Interviewer: The target is TsaB, a subunit of the bacterial complex that adds a threonylcarbamoyl group to tRNA. The site is a mostly helical surface with an adjoining loop.

The target sequence is: MRVLALDTSTSAVQAALVDLDDDELFLTAFRREVNARGHVERLAPFIEGCLADAGRTRADVDAVVSGVGPGPFTGLRVGMVTAAAFADGAGIPVYGVCSLDGIGGNTRGRALAATDARRKEIYWAVYDDGRREGEPQVCRPSELPETRADYAIGEGASKYAGELPMDAETEPVYPDLVKLVELAAPRLLAGAPSERLTPLYLRRPDAQPAAAPPAASA

The starting 63-residue minibinder is: MTLEEALREGDMTAAARILRERAEELRRQGRKVPPLLPSPETGKAETPEELAAAMRRYLESGR

In silico complex, binder last:
Amino acid sequence: MRVLALDTSTSAVQAALVDLDDDELFLTAFRREVNARGHVERLAPFIEGCLADAGRTRADVDAVVSGVGPGPFTGLRVGMVTAAAFADGAGIPVYGVCSLDGIGGNTRGRALAATDARRKEIYWAVYDDGRREGEPQVCRPSELPETRADYAIGEGASKYAGELPMDAETEPVYPDLVKLVELAAPRLLAGAPSERLTPLYLRRPDAQPAAAPPAASA
Amino acid sequence: MTLEEALREGDMTAAARILRERAEELRRQGRKVPPLLPSPETGKAETPEELAAAMRRYLESGR
């Protein structure tokens, strides 16, 4: 089965072709460009380049896997719309995967995975032997709660290394697209229905009201 | 649902369908339609309205 994978949740615009054969994954083409402003216009040329590099056409793709964030508004949405449009046009399924899982999912021990949320904030989650604890969060590095993570990884960890309470590793920085396909493999192999793509987070989590506000309980 | 509403609500599947339906309409009119590619202008958008307008302009550009 041939899978198109992509992620635009960070300053890296990334596309790959990944072959899934039973439980084995083979990266057959990969394009990435990193820019501080994020140049999402590179995504579609990268998809075409991956197909050409693998000697394939759009008709050879069996499914799409898209990072769904968290990530900045525009870059994330352009990537996700591109994934959904490709899948719809080809009549193939699309599956969403948390983009942080492409960073934290390949790690051992207790790691903090963080990406740049702009405005001196990070999107983050804790990974225990590659398994995410709970949902991604957003905060300033100085406001990071107690996590018991032994080290930090990702673009947000690199950018804010001196402000985090643990040492930052230099790699990985960006989501691993092969890991995103791996996390979608049960759905891919089962032939699960195509998913409605929705960004994982659209805003900073706030304290929940102790009860529903009077207007919300109407 | 409008493209602006889909982008605002985070329904990327609906946004993609709206753009594809517009592309098909343009093709039925005999117009050249680019692939659903981001343009430099889409990369600069900061609101659902700006992003929708940029995507629509690119799709209708005749590239």

How are replacements in the binder judged?

Designer: Every structure and binding effect here is computed, not measured. Each variant is compared with the template, the best design so far.

Interviewer: Consider L36W with T42F. Loop residue Leu36 grazes target Thr82 and Ala85, while Thr42 grazes target Thr74 and Val78. Does the pair raise, lower or preserve binding?

Designer: It raises predicted binding and becomes the template. Trp36 packs against target Val81 and Ala85, and Phe42 against target Val78. The larger aromatic side chains probably cover this hydrophobic patch better, though neither earns the credit alone.

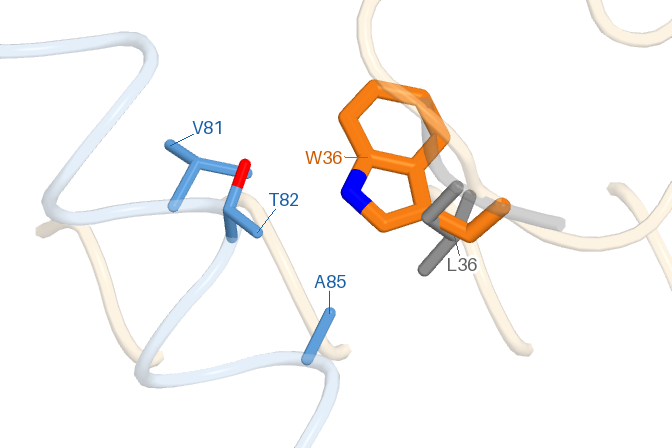
L36W beside target Val81, Thr82 and Ala85, with the old side chain gray, the new orange and target residues blue. Here and below, any dashes link polar atoms that lie close in one sampled model; the text follows the consensus of the predictions, so the two can differ.

Interviewer: Do R8F and P48L make the binder stickier? Arg8 brushes target Ala216, and Pro48, in the fourth helix, rests on target Phe73.

Designer: No, far less sticky in the prediction. Phe8 finds no lasting partner, while Leu48 still meets Phe73. Proline's rigidity may matter, but the contacts don't explain the drop.

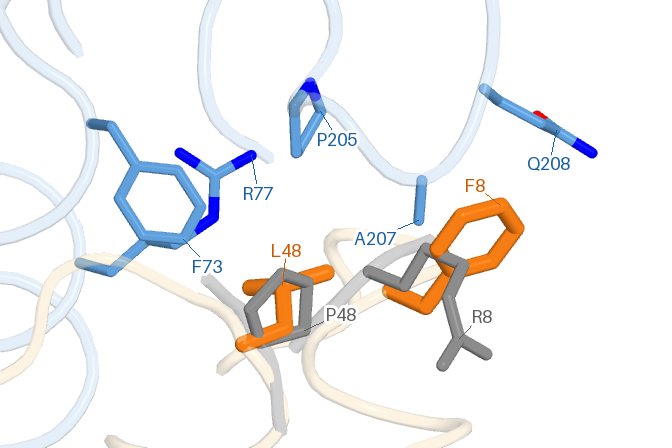
P48L and R8F, with target residues including Phe73 and Arg77.

Interviewer: What do M12L and S39P do to affinity? Met12 nestles among target Arg77, Met80, Val81, Leu197 and Pro199, while Ser39 skims target Glu41.

Designer: They lower predicted affinity. Leu12 keeps the backbone hydrogen bond to Leu197 but stops packing against it, and Pro39 still skims Glu41. Branched leucine may lack methionine's reach.

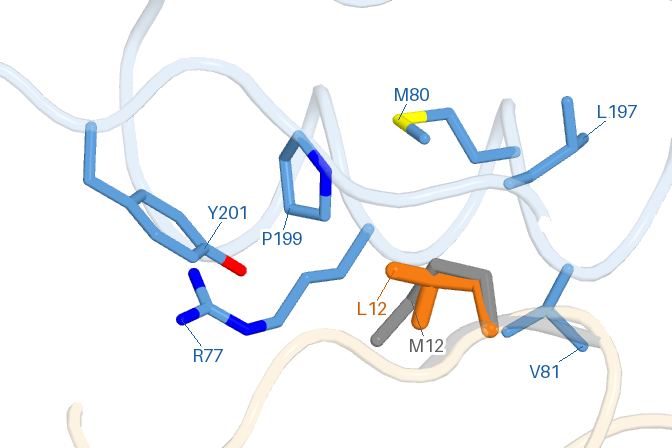
M12L among target Arg77, Met80, Val81, Leu197 and Pro199.

Interviewer: Consider L7M with G43S. Leu7's backbone hydrogen-bonds to target Arg77, and Gly43 lightly touches target Val40 and Thr74. Does binding rise, fall or hold?

Designer: It is predicted to rise, and both join the template. Met7 only brushes target Val81, and Ser43 adds a faint contact with target Glu41, which hardly explains the gain.

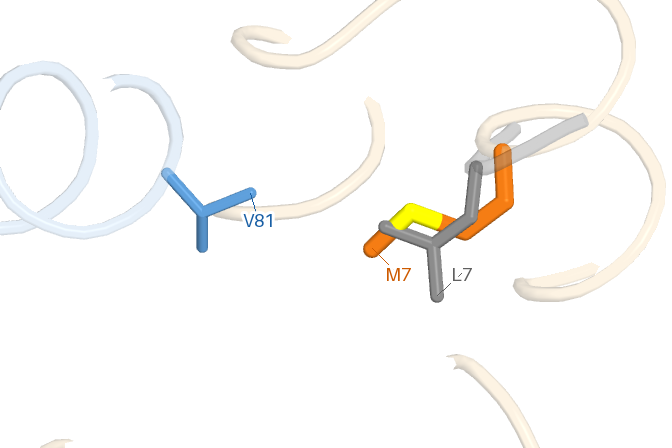
L7M beside target Val81.

Interviewer: Is the binder stickier with S39P and T47S? Ser39 and Thr47, both in loops, just reach target Glu41 and Phe73, respectively.

Designer: No, it is modelled as less sticky. Ser47 still grazes Phe73, but Pro39 has no stable contact. Binder Pro40 also stops packing against Glu41, perhaps outweighing a new salt bridge from binder Arg17 to target Asp88.

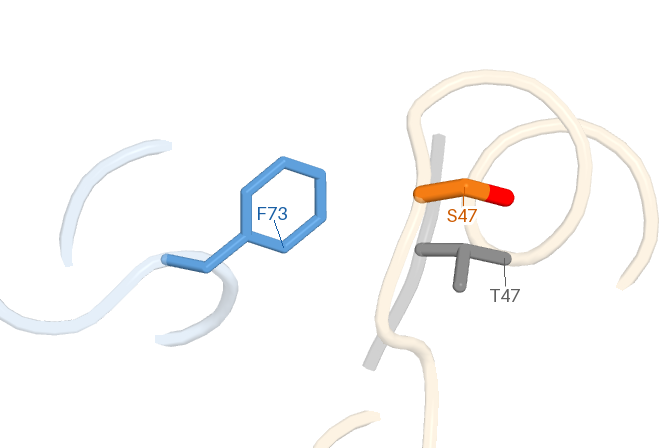
T47S beside target Phe73.

Interviewer: How do E46I and L51V affect affinity? Glu46 skims target Phe73 and Thr74, and Leu51, in the fourth helix, lies against target Phe73 and Val78.

Designer: Expected affinity falls sharply, and the binder cannot be placed reliably. Valine may be too short for that hydrophobic surface, though either replacement could be responsible.

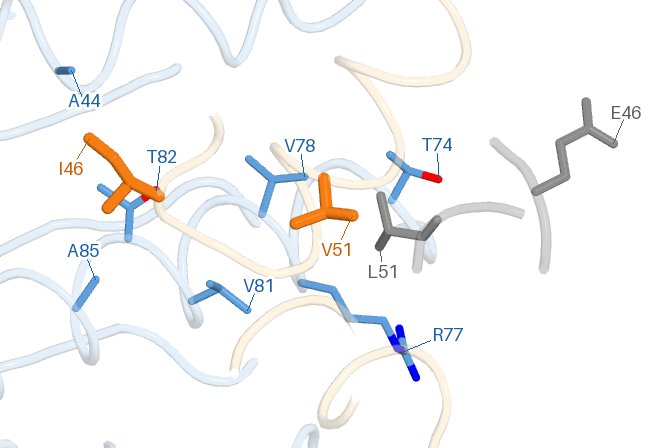
L51V and E46I laid onto the template's pose, with target residues including Thr74, Arg77 and Val78.

Interviewer: Take E46V with P48D, changing that same loop glutamate and the proline on target Phe73. Is binding raised, lowered or preserved?

Designer: Greatly lowered, by prediction, with no trustworthy bound arrangement. A charged aspartate probably suits the aromatic ring poorly, but losing binder Glu46 could also matter.

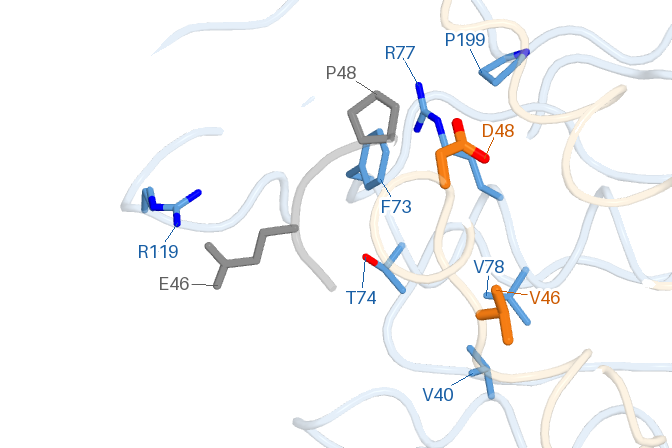
E46V and P48D laid onto the template's pose, with target residues including Phe73 and Thr74.

Interviewer: Do E9Q and F42L make it stickier? Glu9 brushes target Arg196, and Phe42 covers target Val78.

Designer: No, it is computed to be much less sticky. Gln9 loses that light touch, while Leu42 still meets Val78. Leucine may cover it less fully than a ring does.

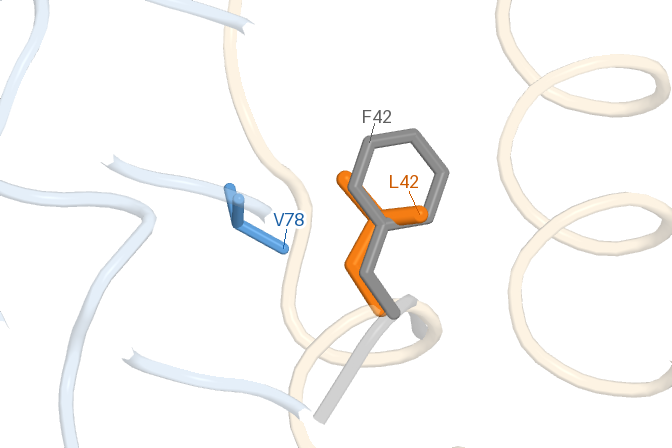
F42L beside target Val78.

Interviewer: What happens to affinity with A15M and L51V? Ala15, in the second helix, scarcely reaches target Val81, and Leu51 sits against target Phe73 and Val78.

Designer: Predicted affinity drops steeply, and the binder's placement is uncertain. Both variants carrying Val51 fare this way, which casts suspicion on it, although Met15 might also crowd the interface.

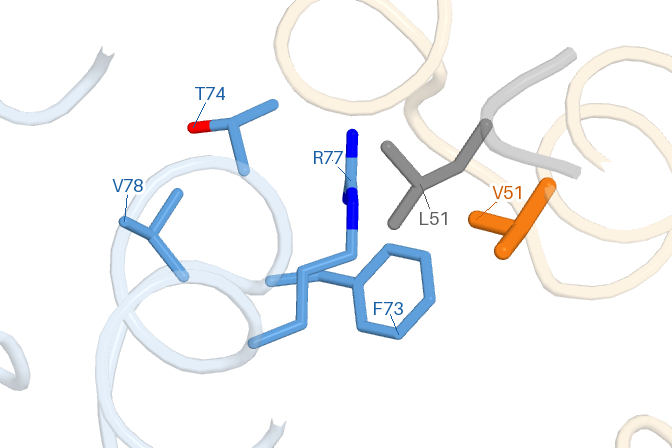
L51V with target Phe73, Thr74, Arg77 and Val78.

Interviewer: Consider E9D with F42L, again changing the glutamate near target Arg196 and the ring on target Val78. Does binding rise, fall or hold?

Designer: It falls in the prediction. Asp9 has no steady partner, and Leu42 stays on Val78. The shared leucine may cost something, while the milder drop suggests aspartate is tolerated better than glutamine, perhaps for its charge.

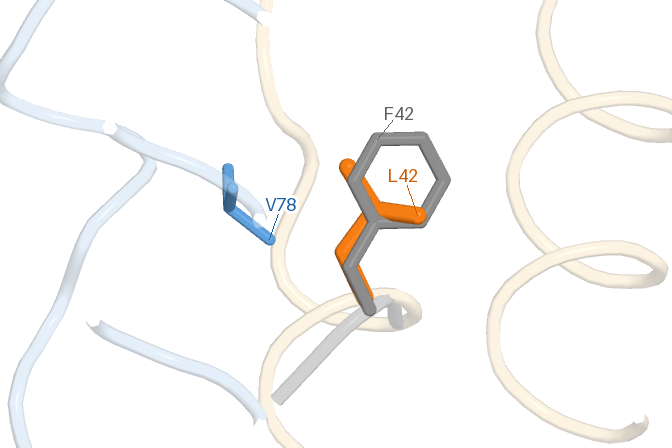
F42L next to target Val78.

Interviewer: Are E46K and L51I a stickier combination? Glu46 grazes target Phe73 and Thr74, and Leu51 contacts target Phe73 and Val78.

Designer: No, far less sticky as modelled. Lys46 grazes the same pair, while Ile51 keeps Phe73 but trades Val78 for target Thr74 and Arg77. Branching near the backbone may fit poorly, or the reversed charge may be unfavorable.

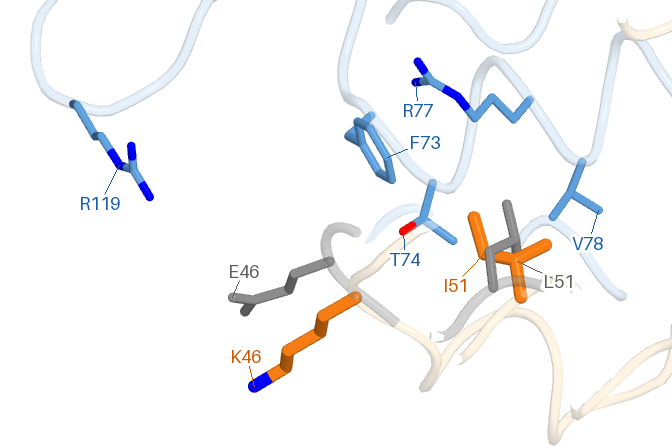
L51I and E46K with target Phe73, Thr74, Arg77, Val78 and Arg119.

Interviewer: What do R22I and S39P do to affinity? Arg22, in the second helix, has no regular target contact, and Ser39 skims target Glu41.

Designer: They raise predicted affinity, and both enter the template. Ile22 stays off the interface, Pro39 brushes target Val40 and Glu41, and binder Met7 now packs against target Arg77. Any benefit seems indirect, and since Pro39 also appears in two losing variants, it cannot simply take the credit.

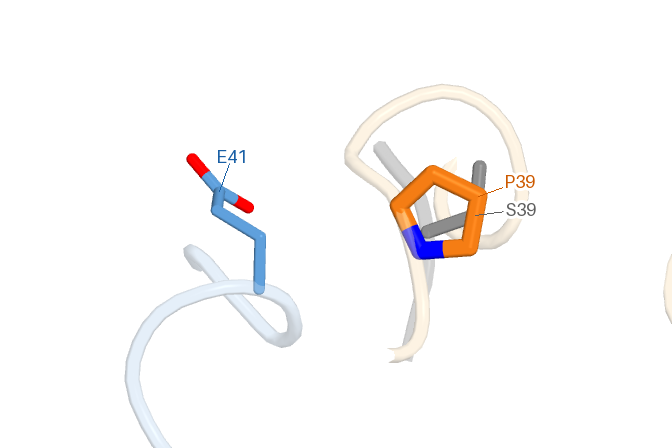
S39P beside target Glu41.

Interviewer: Consider M7L with S43D. Met7 leans on target Arg77, and Ser43 grazes target Val40 and Thr74. Do they raise, lower or preserve binding?

Designer: They lower computed binding greatly. Leu7 only brushes target Arg77 and Val81. Asp43 hydrogen-bonds to the backbone of target His39 and Val40 but sits near target Glu41, so charge repulsion may outweigh those bonds.

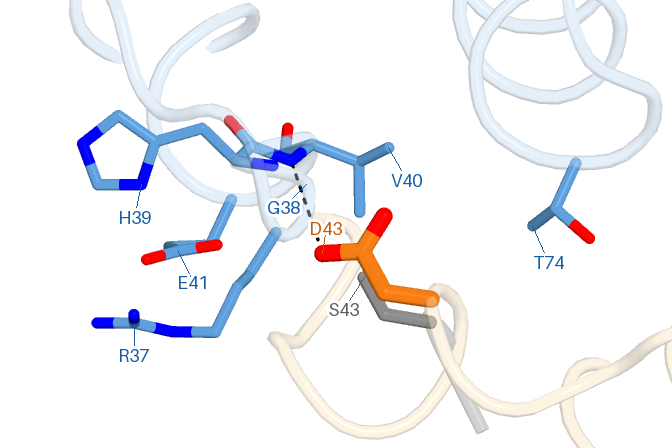
S43D with target Gly38, His39, Val40 and Glu41.

Interviewer: Do G10A and L37T make it stickier? Gly10's backbone hydrogen-bonds to target Thr198, and Leu37 just reaches target Ala44.

Designer: No, about equally sticky by prediction, so the template stays. Ala10 keeps the bond and adds packing with target Pro199, and Thr37 settles against Ala44. These small loop contacts apparently add little.

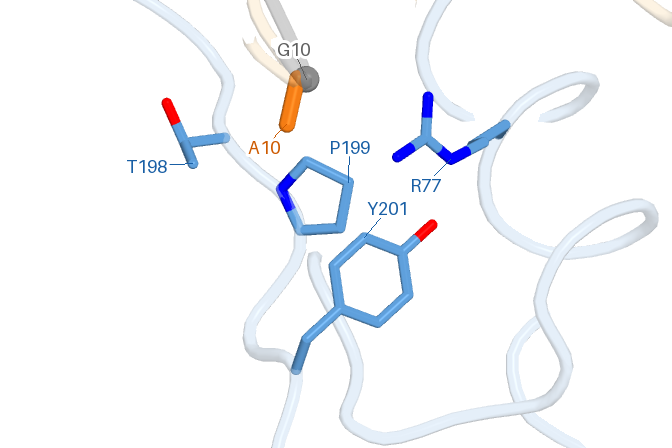
G10A with target Arg77, Thr198, Pro199 and Tyr201.

Interviewer: How does affinity respond to M12I and F42L? Met12 contacts target Arg77, Met80, Val81 and Leu197, and Phe42 covers target Val78.

Designer: It is predicted to fall steeply, leaving no dependable pose. As with Leu12, a branched side chain may fit worse than flexible methionine, but Leu42 is also suspect.

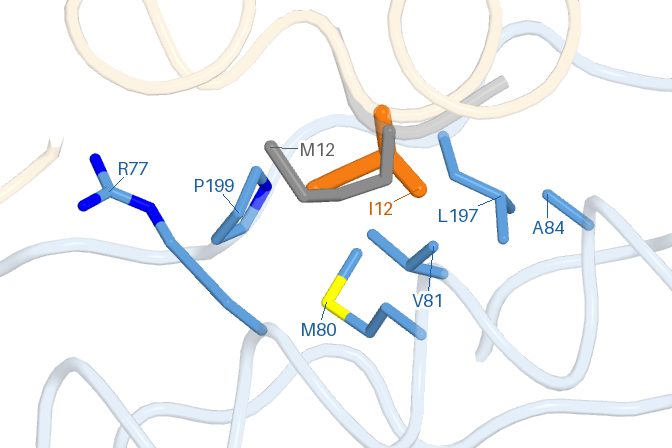
M12I among target Arg77, Met80, Val81 and Leu197.

Interviewer: Take T13L with A16V. Thr13 hydrogen-bonds to the backbone of target Glu195 and Leu197, and Ala16 fits against target Ala84 and Ala85. Does binding rise, fall or hold?

Designer: Modelled binding falls a long way. Leu13 loses those bonds and forms a backbone bond with target Arg196, and binder Met12 shifts its own from Leu197 to Arg196. Val16 additionally touches target Asp88. The added bulk and lost hydroxyl probably shift the helix along the target loop.

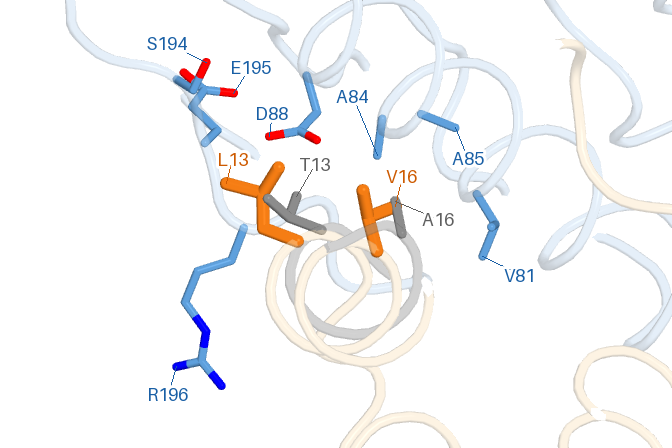
T13L and A16V with target Ala84, Ala85, Asp88, Glu195 and Arg196.

Interviewer: Is it stickier with M7R and P40L? Met7 rests on target Arg77, and Pro40 on target Glu41.

Designer: No, it is expected to be far less sticky, and no convincing complex emerges. Arg7 may repel Arg77, and losing proline may loosen the binder's third helix.

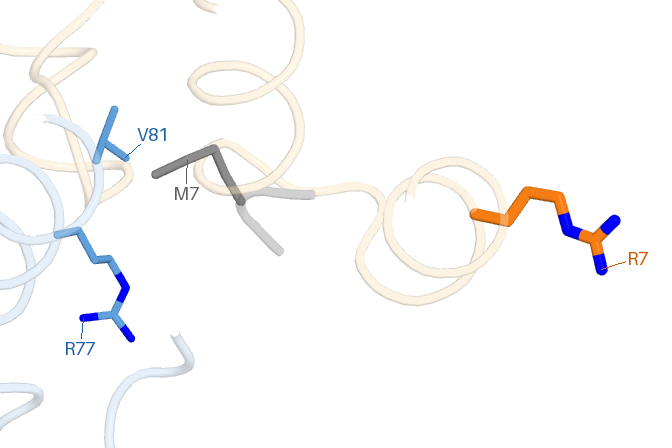
M7R laid onto the template's pose, with target Arg77 and Val81.

Interviewer: What do D11E and P40S do to affinity? Asp11 forms a salt bridge with target Arg196, and Pro40 lies against target Glu41.

Designer: They sharply lower predicted affinity, and the pose is unreliable. The longer glutamate may misplace the charge, or losing Pro40 may again be costly.

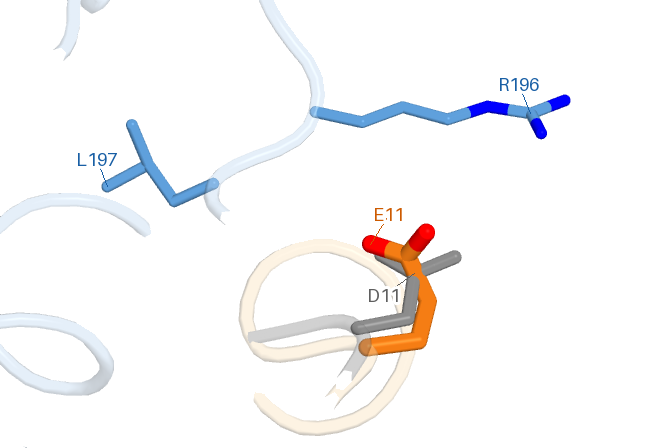
D11E beside target Arg196 and Leu197.

Interviewer: Which design comes out best overall?

Designer: The one carrying L7M, R22I, L36W, S39P, T42F and G43S. It is predicted to bind far better than the start, with a confidently modelled interface.

Its sequence is: MTLEEAMREGDMTAAARILREIAEELRRQGRKVPPWLPPPEFSKAETPEELAAAMRRYLESGR

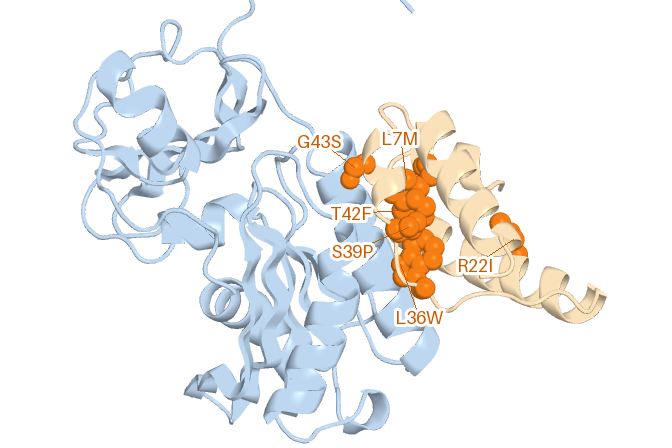
The final complex, with the target pale blue, the binder pale orange and side chains that differ from the start as orange spheres.

Interviewer: So what does this target want from a binder?

Designer: The predictions favor hydrophobic cover for its helices. Aromatic Trp36 and Phe42 lie on target Val81 and Val78, respectively, with the tryptophan also hydrogen-bonding to target Thr82. Flexible Met12 reaches between helix and loop, small Ala16 faces target Ala84 and Ala85, and binder Met7, Pro40, Pro48, Leu51 and Met55 extend the packing.

They also favor well-placed polar anchors: binder Asp11 and Arg20 pair with target Arg196 and Asp88, while binder Gly10, Met12 and Thr13 hydrogen-bond to the target loop.

Because the replacements come in pairs, the cautions are tentative. The predictions lean against branching at binder position 12, extra bulk at 13 and 16, leucine at 42, valine or isoleucine at 51, losing Pro40 or Pro48, and placing like charges beside target Glu41 or Arg77.